# Designing a minibinder against a Brevibacillus KWG repeat protein

Target, a KWG repeat protein from Brevibacillus (possibly a single domain of it): MIKPQFDQANKFVNRIAKVMINGKVAYINEKGKVLLKTAYTEAGDFHQGLAWILSNGKVGYIDTKGKLVIKPRFEPDYGMDTSAGDFQSNGLAPALLNGKWGFINKKGVWVIKPQFAWVRSISPAGFAVVGVQ

Starting binder, 76 residues: SSSIEAYLLIVLGDRILLANVDPDEPSAKLRVYEYDPDLPPSEWEEYELDDFTEAEQARIRAVFEAYLAEEAEAAQ

Predicted structure:
């Protein structure tokens, strides 16, 4: 058997692990089978059936088949916890636009308009803490 | 106020609620505000927990207790 040449152990989230193949994000199952190859160089793990992706400096979301469900239009958070863009069990994800945080549904529609100064990372319990000015 | 205050976000059916959490008194009085997209935060309707049905109160308490548990673990 050829030993893996990975720099890190695979981390499984909801039985799916994010890996890199030829410089692009892919997803594998616990048996190492490739479930999805993407064209993106940066993407999150799947939460609630969606994963964030970075395309041309903007954040959008794909489903588990790699279909773009939410068009890239939100700002990346380079100085914050990357999990801040993950969908929570309540079906919402924090999203950054024009320097303010709001929350979108799985269709990318604002349920809470951008207005919060900050969002603290999502805990395993699936809640958020927000900064209000 | 120009200060930034922390709020616990609570989704309750179609309603979006924000509970003010005091880092110095996390178990104290729970004051709940309802998000309104057409109003600034200072004008959001304020509720006390007793203003909700018992089922709604249970949901709000569960979210708040999960927040407190996470804060206690973070302090370890």
């Amino acid at each position: 058997m050829i030993k893996p040449q990975f720099d890190q152990a695979n981390k499984f989230v909801n039985r799916i692990a994010k890996v890199m193949i030829n410089g692009k994000v892919a997803y594998i199952n616990e048996k190492g089978k490739v479930l999805l190859k993407t064209a993106y160089t940066e993407a999150g793990d799947f939460h609630q059936g969606l994963a964030w992706i970075l395309s041309n400096g903007k954040v959008g979301y794909i489903d588990t088949k790699g279909k773009l469900v939410i068009k890239p239009r939100f700002e990346p958070d380079y100085g914050m916890d990357t999990s801040a863009g993950d969908f929570q069990s309540n079906g919402l994800a924090p999203a950054l636009l024009n320097g303010k945080w709001g929350f979108i549904n799985k269709k990318g529609v604002w349920v809470i308009k951008p207005q919060f100064a900050w969002v603290r990372s999502i805990s395993p319990a699936g809640f958020a803490v927000v900064g209000v000015q | 106020s120009s200060s930034i205050e922390a709020y616990l976000l609570i989704v309750l059916g179609d309603r979006i609620l924000l509970a003010n959490v005091d880092p110095d008194e996390p178990s104290a009085k729970l004051r709940v505000y309802e998000y309104d997209p057409d109003l600034p935060p200072s004008e959001w309707e304020e509720y006390e927990l007793d203003d909700f049905t018992e089922a709604e109160q249970a949901r709000i308490r569960a979210v708040f207790e999960a927040y407190l548990a996470e804060e206690a673990e973070a302090a370890q």

The site is built mainly from target strands. The binder's first strand pairs with one of them, its Glu5, Tyr7 and Leu9 making backbone hydrogen bonds to target Val132, Val130 and Ala128. The binder's second strand and loops cover target Ile112, Lys113, Gln115 and Phe116, while its helix lies over target Phe127 and Val129.

All structures and binding changes here are computed predictions, not measurements. Each design mutates the baseline, meaning the best binder so far, and is compared with it.

1. How does Arg59→Glu, in the binder's helix, compare with the starting sequence? Result: It probably outperforms it, and becomes the baseline. Neither arginine nor glutamate keeps a lasting contact with the target here, so the contacts do not explain why reversing the charge helps.

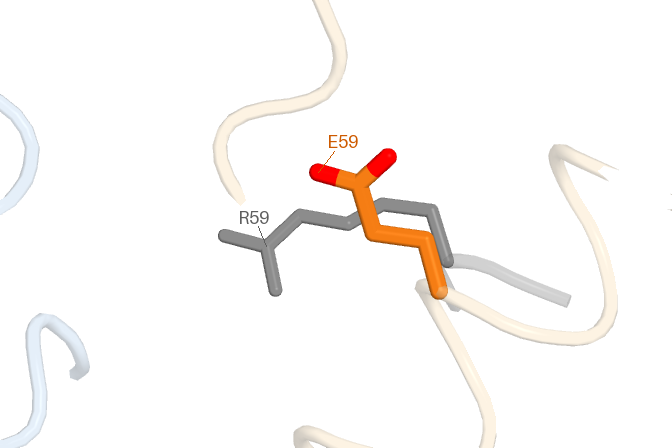
Arg59→Glu, with the old side chain gray and the new one orange; target residues, blue in close-ups, are too distant to appear here. Throughout, dashed lines are the polar contacts of just the one model drawn; some don't hold up in repeat predictions, and the text doesn't count them.

2. Is complex formation favoured or disfavoured by Leu18→Tyr, in the second strand? Result: Strongly disfavoured, the prediction says. Both side chains rest against target Phe116, but binder Trp44 loses its contact with target Gln115. One possible reason is that tyrosine's polar hydroxyl is hard to accommodate in this greasy patch and disturbs the packing nearby.

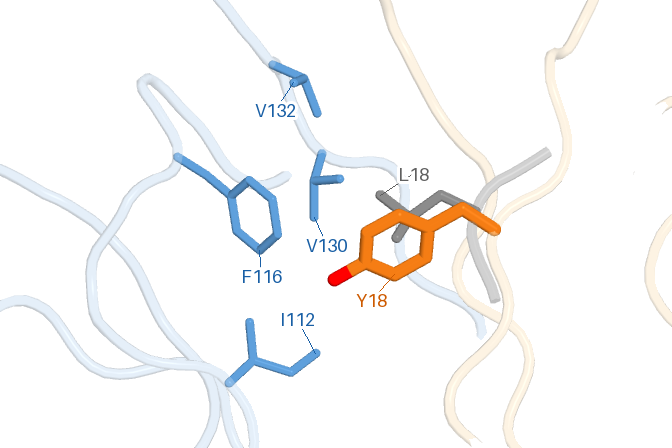
Leu18→Tyr among target Ile112, Phe116, Val130 and Val132.

3. If only improved binders are worth making, does the combination of Ile4→Glu, Glu5→Lys, Ala6→Trp and Leu18→Tyr qualify? Result: It does not; predicted binding falls sharply. In the binder's opening loop, Ile4 touches target Ala117, Trp118 and Gly131 through Gln133, whereas glutamate keeps only Trp118. Binder Trp6 reaches further, to target Arg120 and Val129, and Tyr18 adds target Val130, yet Trp44 again leaves target Gln115. Tyr18 is costly even alone, so the share of the other mutations is unclear.

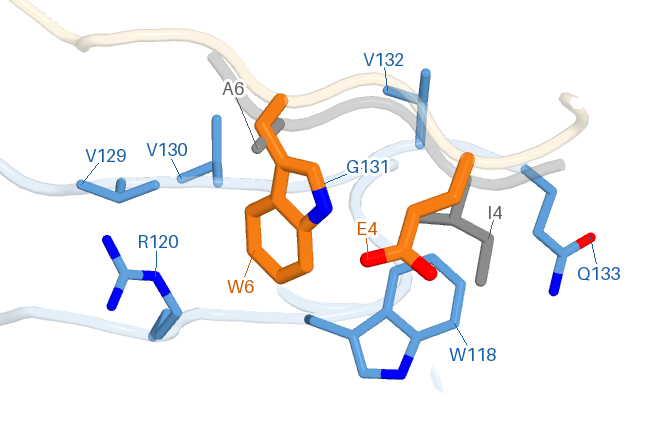
Ile4→Glu and Ala6→Trp with target Trp118, Arg120 and Val129 through Gln133.

4. How does a design with Leu9→Phe, Pro37→Met, Ala66→Gly and Glu71→Ile compare with the baseline? Result: It probably underperforms by a wide margin. No reliable bound arrangement emerges, so only the old contacts can be read. Binder Leu9 sits against target Phe103, Ile112 and Ala128, Pro37 against target Lys113, and Ala66 against target Phe127, while Glu71 forms a salt bridge with target Arg120. Crowding by phenylalanine, a helix loosened by glycine and the missing charge could each contribute.

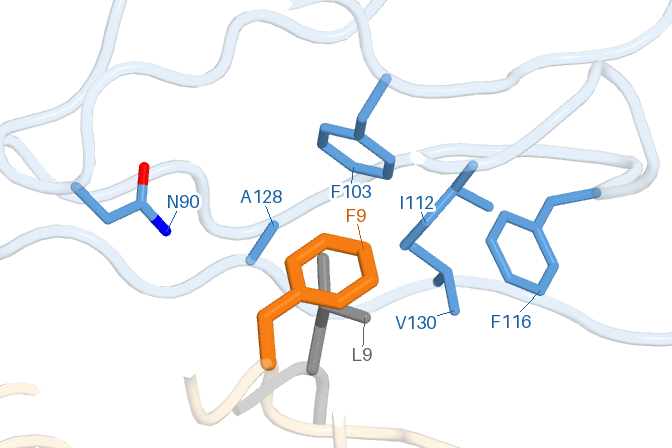
Leu9→Phe with target residues including Phe103, Ile112, Phe116 and Ala128.

5. Do Glu5→Asn, Tyr7→Phe, Ala66→Ser and Glu70→Gln favour or disfavour the complex? Result: They are predicted to disfavour it. The mutated positions keep their partners: target Val130 and Val132 for the strand, and target Phe127 and Ile122 for the helix. Elsewhere, binder Ile4 lets go of target Ala117 and Gly131, and Pro41 of target Val132. Even mild substitutions may loosen the packing around them.

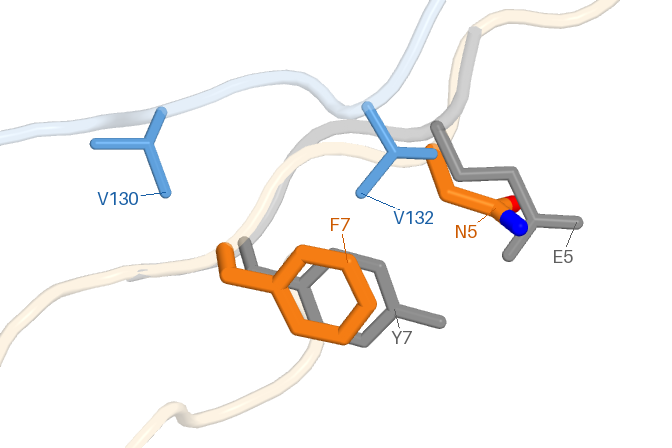
Tyr7→Phe and Glu5→Asn beside target Val130 and Val132.

6. On a budget reserved for better binders, does a design with Ile4→Phe, Glu5→His, Tyr7→Leu and Ala66→Ile earn a place? Result: No; modelled binding goes down. The backbone pairing survives, and binder Ile66 still meets target Phe127. However, Phe4 retains only target Trp118, and binder Pro41 parts from target Val132. A large flat ring may fit position 4 less well than a compact, branched side chain.

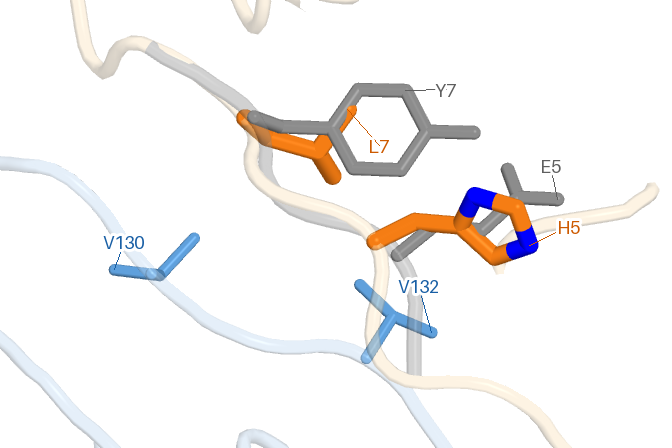
Tyr7→Leu and Glu5→His beside target Val130 and Val132.

7. How does the binder fare with Ile4→Asp, Glu5→Tyr, Tyr7→Val and Glu70→Met? Result: It probably falls far short of the baseline. Binder Asp4 has no stable partner, and positions 5 and 7 lose their backbone hydrogen bonds to target Val132 and Val130. Binder Ala6 also leaves target Trp118, although Met70 stays on target Ile122. The beginning of the first strand appears to peel away, showing how backbone pairing can depend on side chains.

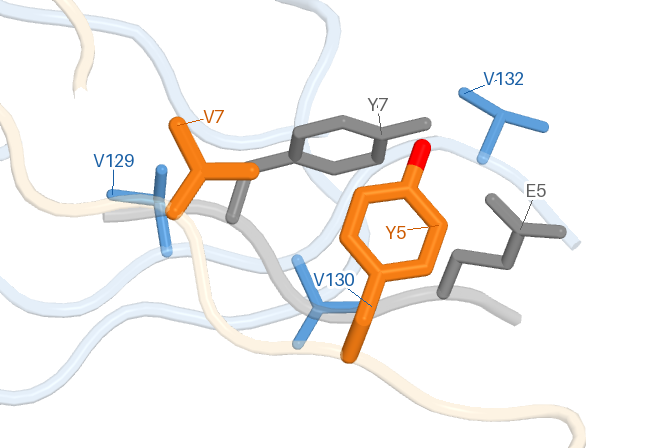
Tyr7→Val and Glu5→Tyr with target Val129, Val130 and Val132.

8. Is association favoured or disfavoured by Glu70→Phe, in the helix? Result: Neither; predicted binding is about the same, and the baseline keeps Glu70. Glutamate and phenylalanine both lean on target Ile122. The ring finds no new partner, which suggests that extra hydrophobic bulk has little to offer here.

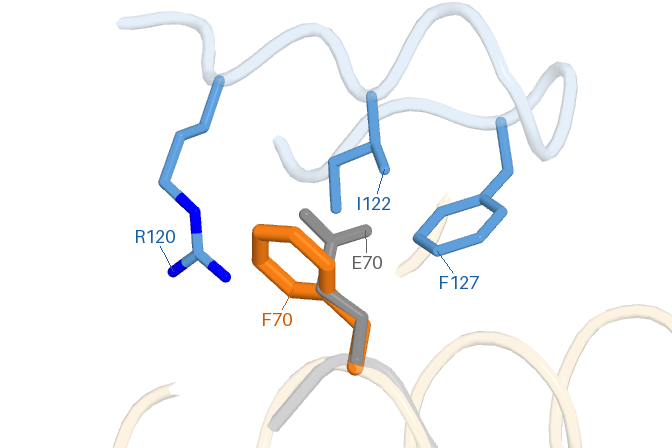
Glu70→Phe near target Arg120, Ile122 and Phe127.

9. If stronger binding is the requirement, do Ser2→His, Ser3→Leu, Ala6→Leu and Glu71→Gln meet it? Result: They do not; computed binding drops steeply. Binder His2 settles against target Gln133, Leu3 makes no lasting contact, and Leu6 stays on target Trp118. Neutral Gln71 offers target Arg120 a hydrogen bond in place of the salt bridge, and binder Ile4 loses target Ala117. The lost charge pairing or the added bulk at position 6 may be responsible.

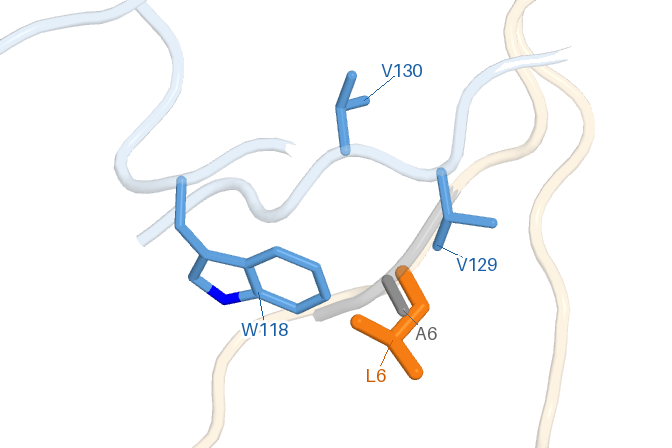
Ala6→Leu with target Trp118, Val129 and Val130.

10. Where do Ser3→Pro, Ile4→Thr, Ala6→Pro and Tyr33→Leu leave the binder relative to the baseline? Result: Probably ahead, and all four mutations are carried forward. Threonine is branched like isoleucine and keeps the packing against target Trp118 and Gly131 through Gln133, giving up Ala117 but adding a hydrogen bond to Trp118. Binder Pro6 stays on that tryptophan, Pro3 only grazes target Val132, and position 33, in the third strand, remains without a steady partner. The new bond and stiffening by the prolines are plausible causes, though neither is tested alone.

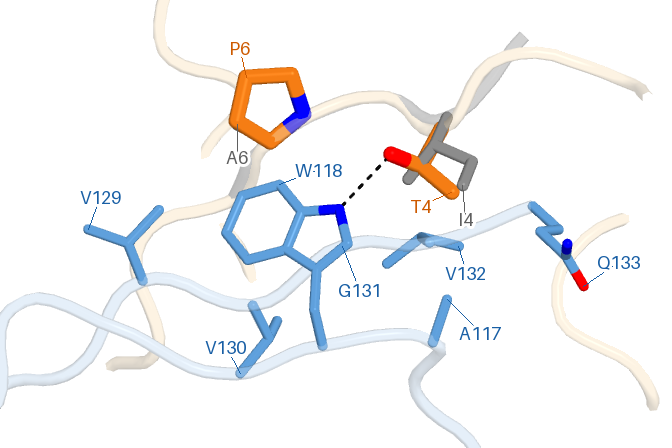
Ile4→Thr and Ala6→Pro with target Ala117, Trp118 and Val129 through Gln133.

11. Do Thr4→Tyr, Leu8→Glu, Pro37→Ser and Tyr67→Asn help or hinder complex formation? Result: They are expected to hinder it greatly. Binder Tyr4 loses both the hydrogen bond and the packing with target Trp118. Glu8 merely brushes target Phe127, where leucine lies firmly, and Ser37 hardly reaches target Lys113. In the helix, Asn67 trades target Val129 for Ile122, and Glu71 loses its salt bridge to target Arg120. Polar groups at positions 8 and 67 probably make poor cover for a hydrophobic surface.

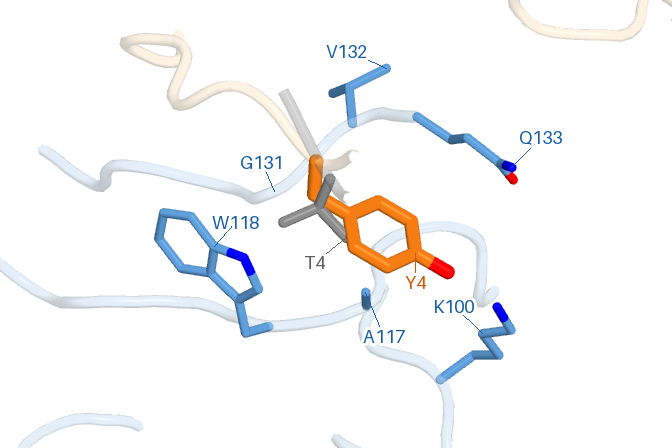
Thr4→Tyr with target Lys100, Ala117, Trp118 and Gly131 through Gln133.

12. Does a design with Glu5→Met, Pro6→Ala, Tyr35→Lys and Ala66→Leu qualify as an improvement worth making? Result: It does not; predicted binding declines. Positions 5, 6 and 66 keep their contacts. In the baseline, loop residue Tyr35 lies on target Ile112 and hydrogen bonds to the backbone of target Lys113; lysine does neither. Binder Leu9 shifts from target Ile112 to Phe116 and Val130, and Trp44 leaves target Gln115. Losing the tyrosine anchor is a likely cause, despite a new backbone bond from binder Pro37 to target Lys113.

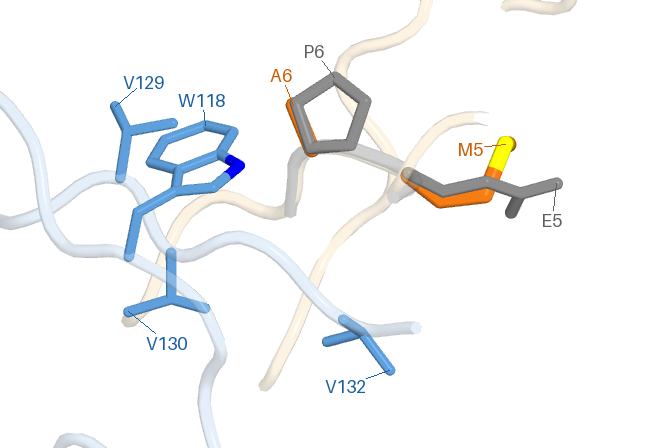
Glu5→Met and Pro6→Ala with target Trp118, Val129, Val130 and Val132.

13. How does a design with Leu9→Pro, Leu18→Phe, Glu25→Ala and Glu70→Ala measure up? Result: It probably outperforms the baseline, and takes its place. Proline has no backbone NH, and position 9 gives up its hydrogen bond to target Ala128 and its contact with Ile112 while staying on Phe103. Binder Phe18 now spans target Ile112, Phe116 and Val130. Ala70 rests on target Phe127, and Ala25 has no steady partner. Binder Val11 gains target Leu92 and Glu71 gains target Ile122, while Pro6 leaves target Trp118. The smaller residue at 9 may make room for a ring at 18 that lacks tyrosine's hydroxyl, but the credit cannot be divided.

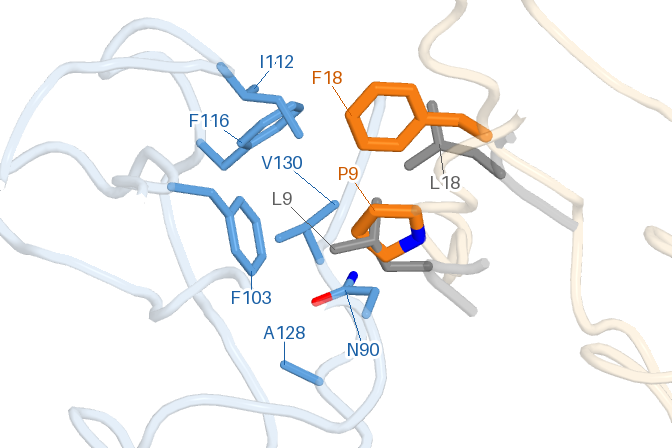
Leu9→Pro and Leu18→Phe with target residues including Phe103, Ile112, Phe116 and Val130.

14. Is the complex favoured or disfavoured by Ser2→Ala, Tyr7→Leu, Tyr35→Pro and Val63→Trp? Result: Heavily disfavoured in the prediction. Binder position 2 loses its hydrogen bond to target Gln133. Leu7 keeps its backbone pairing but no longer covers target Val132, and Pro35 touches target Ile112 without bonding to Lys113. Binder Thr4 also detaches from target Trp118 and Gly131. Trp63 spreads over target Ser89, Asn90 and Phe127, which apparently cannot offset these losses.

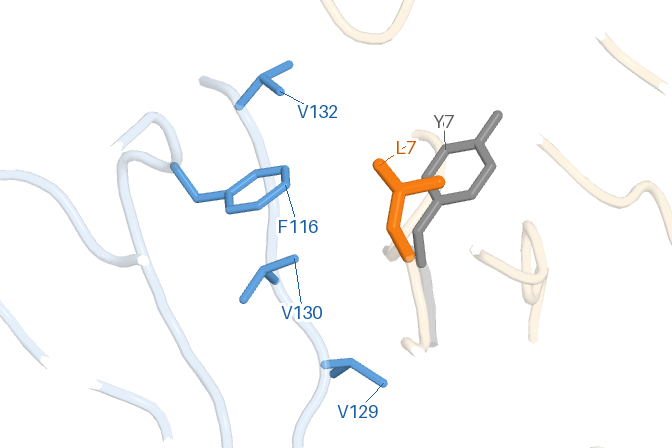
Tyr7→Leu with target Phe116, Val129, Val130 and Val132.

15. With funds only for tighter binders, do Thr4→Ile, Pro9→Leu, Trp44→Tyr and Tyr67→Phe make the cut? Result: No; expected binding goes down. Binder Leu9 restores the backbone bond to target Ala128, and Phe67 keeps tyrosine's partners. However, Ile4 lacks the hydrogen bond to target Trp118, and Tyr44 replaces packing on target Gln115 and Phe116 with a hydrogen bond to Gln115. Binder Val11 and Ile16 also lose target Leu92 and Val111, respectively. These losses seem to outweigh the recovered pairing.

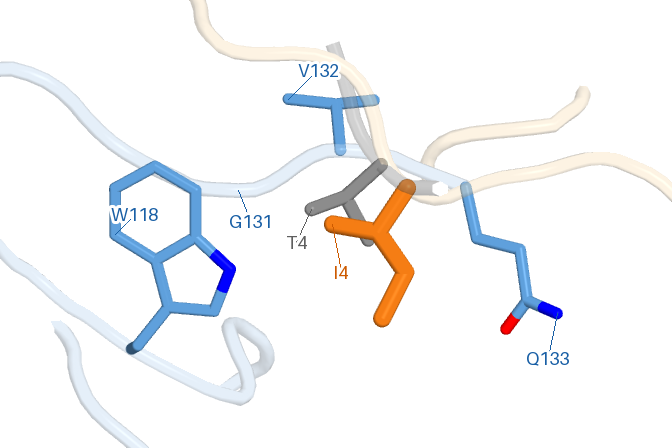
Thr4→Ile with target Trp118, Gly131, Val132 and Gln133.

16. How does Tyr67→Lys, in the helix, compare with the baseline? Result: It probably performs far worse. The binder's tyrosine covers target Ile122, Phe127 and Val129, and with lysine the binder cannot be placed with confidence. The likely reason is that a flexible, charged chain cannot replace a broad ring on this hydrophobic patch. That fits Phe67 keeping these contacts and Asn67 appearing in a much poorer design.

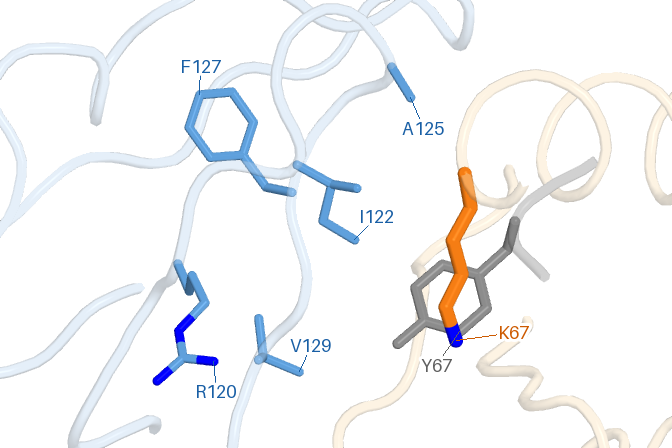
Tyr67→Lys with target Arg120, Ile122, Ala125, Phe127 and Val129.

17. Does Leu30→Ile, in a binder loop, favour or disfavour complex formation? Result: Neither; modelled binding is essentially unchanged, and Leu30 stays. Neither of these similar side chains holds a contact with the target. Binder Ala66 slips off target Phe127 without evident cost, suggesting that this contact is a minor one.

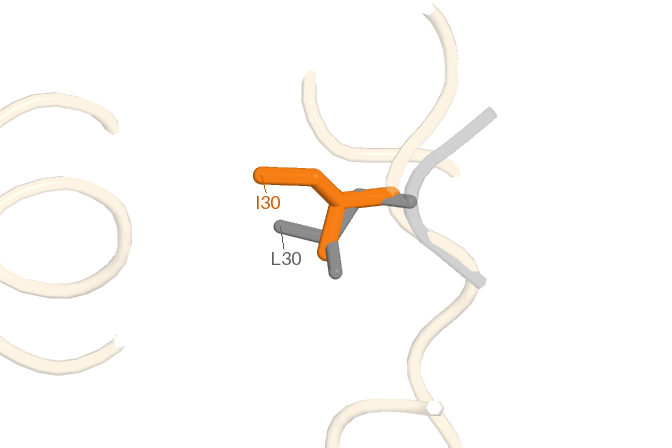
Leu30→Ile, with no target residue near enough to be drawn.

18. If only a gain in binding counts, does Val21→Thr qualify? Result: It does not; predicted binding is about flat, and Val21 stays. The two side chains have similar shapes, and from this loop both only skim target Val129, so the added hydroxyl probably matters little. Binder Thr4 loses its packing on target Trp118 but keeps the hydrogen bond.

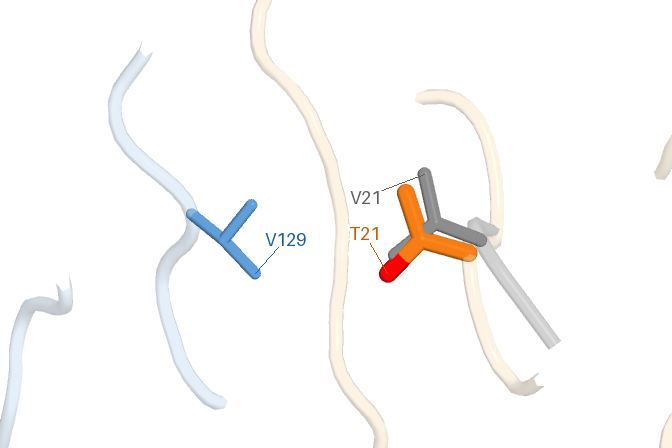
Val21→Thr beside target Val129.

The best binder overall is design 13: SSPTEPYLPIVLGDRILFANVDPDAPSAKLRVLEYDPDLPPSEWEEYELDDFTEAEQAEIRAVFEAYLAAEAEAAQ

It carries Arg59→Glu from design 1; Ser3→Pro, Ile4→Thr, Ala6→Pro and Tyr33→Leu from design 10; and its own Leu9→Pro, Leu18→Phe, Glu25→Ala and Glu70→Ala. It is predicted to bind far better than the starting binder, with a confidently modelled interface.

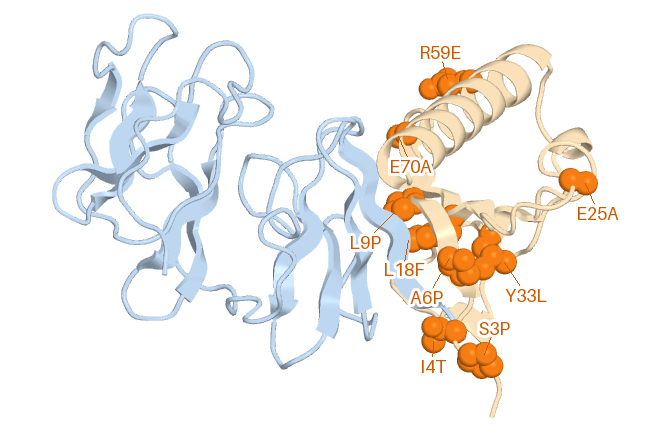
The whole final complex, with the target pale blue, the binder pale orange and side chains that differ from the start as orange spheres.

The predictions favour a binder whose first strand pairs with target Val132 and Val130 through positions 5 and 7. Tyrosine is preferred at 7, since every design replacing it does worse, though always alongside other mutations. Position 4 suits a compact, branched residue, particularly threonine bonded to target Trp118. The backbone bond at position 9 appears dispensable when Pro9 accompanies Phe18.

They also favour hydrophobic cover on both sides of that strand. Around target Ile112 and Phe116, this comes from binder Ile16, Phe18, Trp44 and Tyr35, which also bonds to the backbone of target Lys113. Over target Ile122, Phe127 and Val129, it comes from an aromatic ring at binder position 67, supported by Leu8, with an acidic residue at 71 facing target Arg120.

The clearest things to avoid are lysine at binder position 67 and tyrosine at 18, each of which sharply lowers predicted binding alone. Combined mutations also argue, less directly, against acidic or aromatic residues at 4, bulky ones at 6, a charge at 8, and removing Tyr35 or Glu71.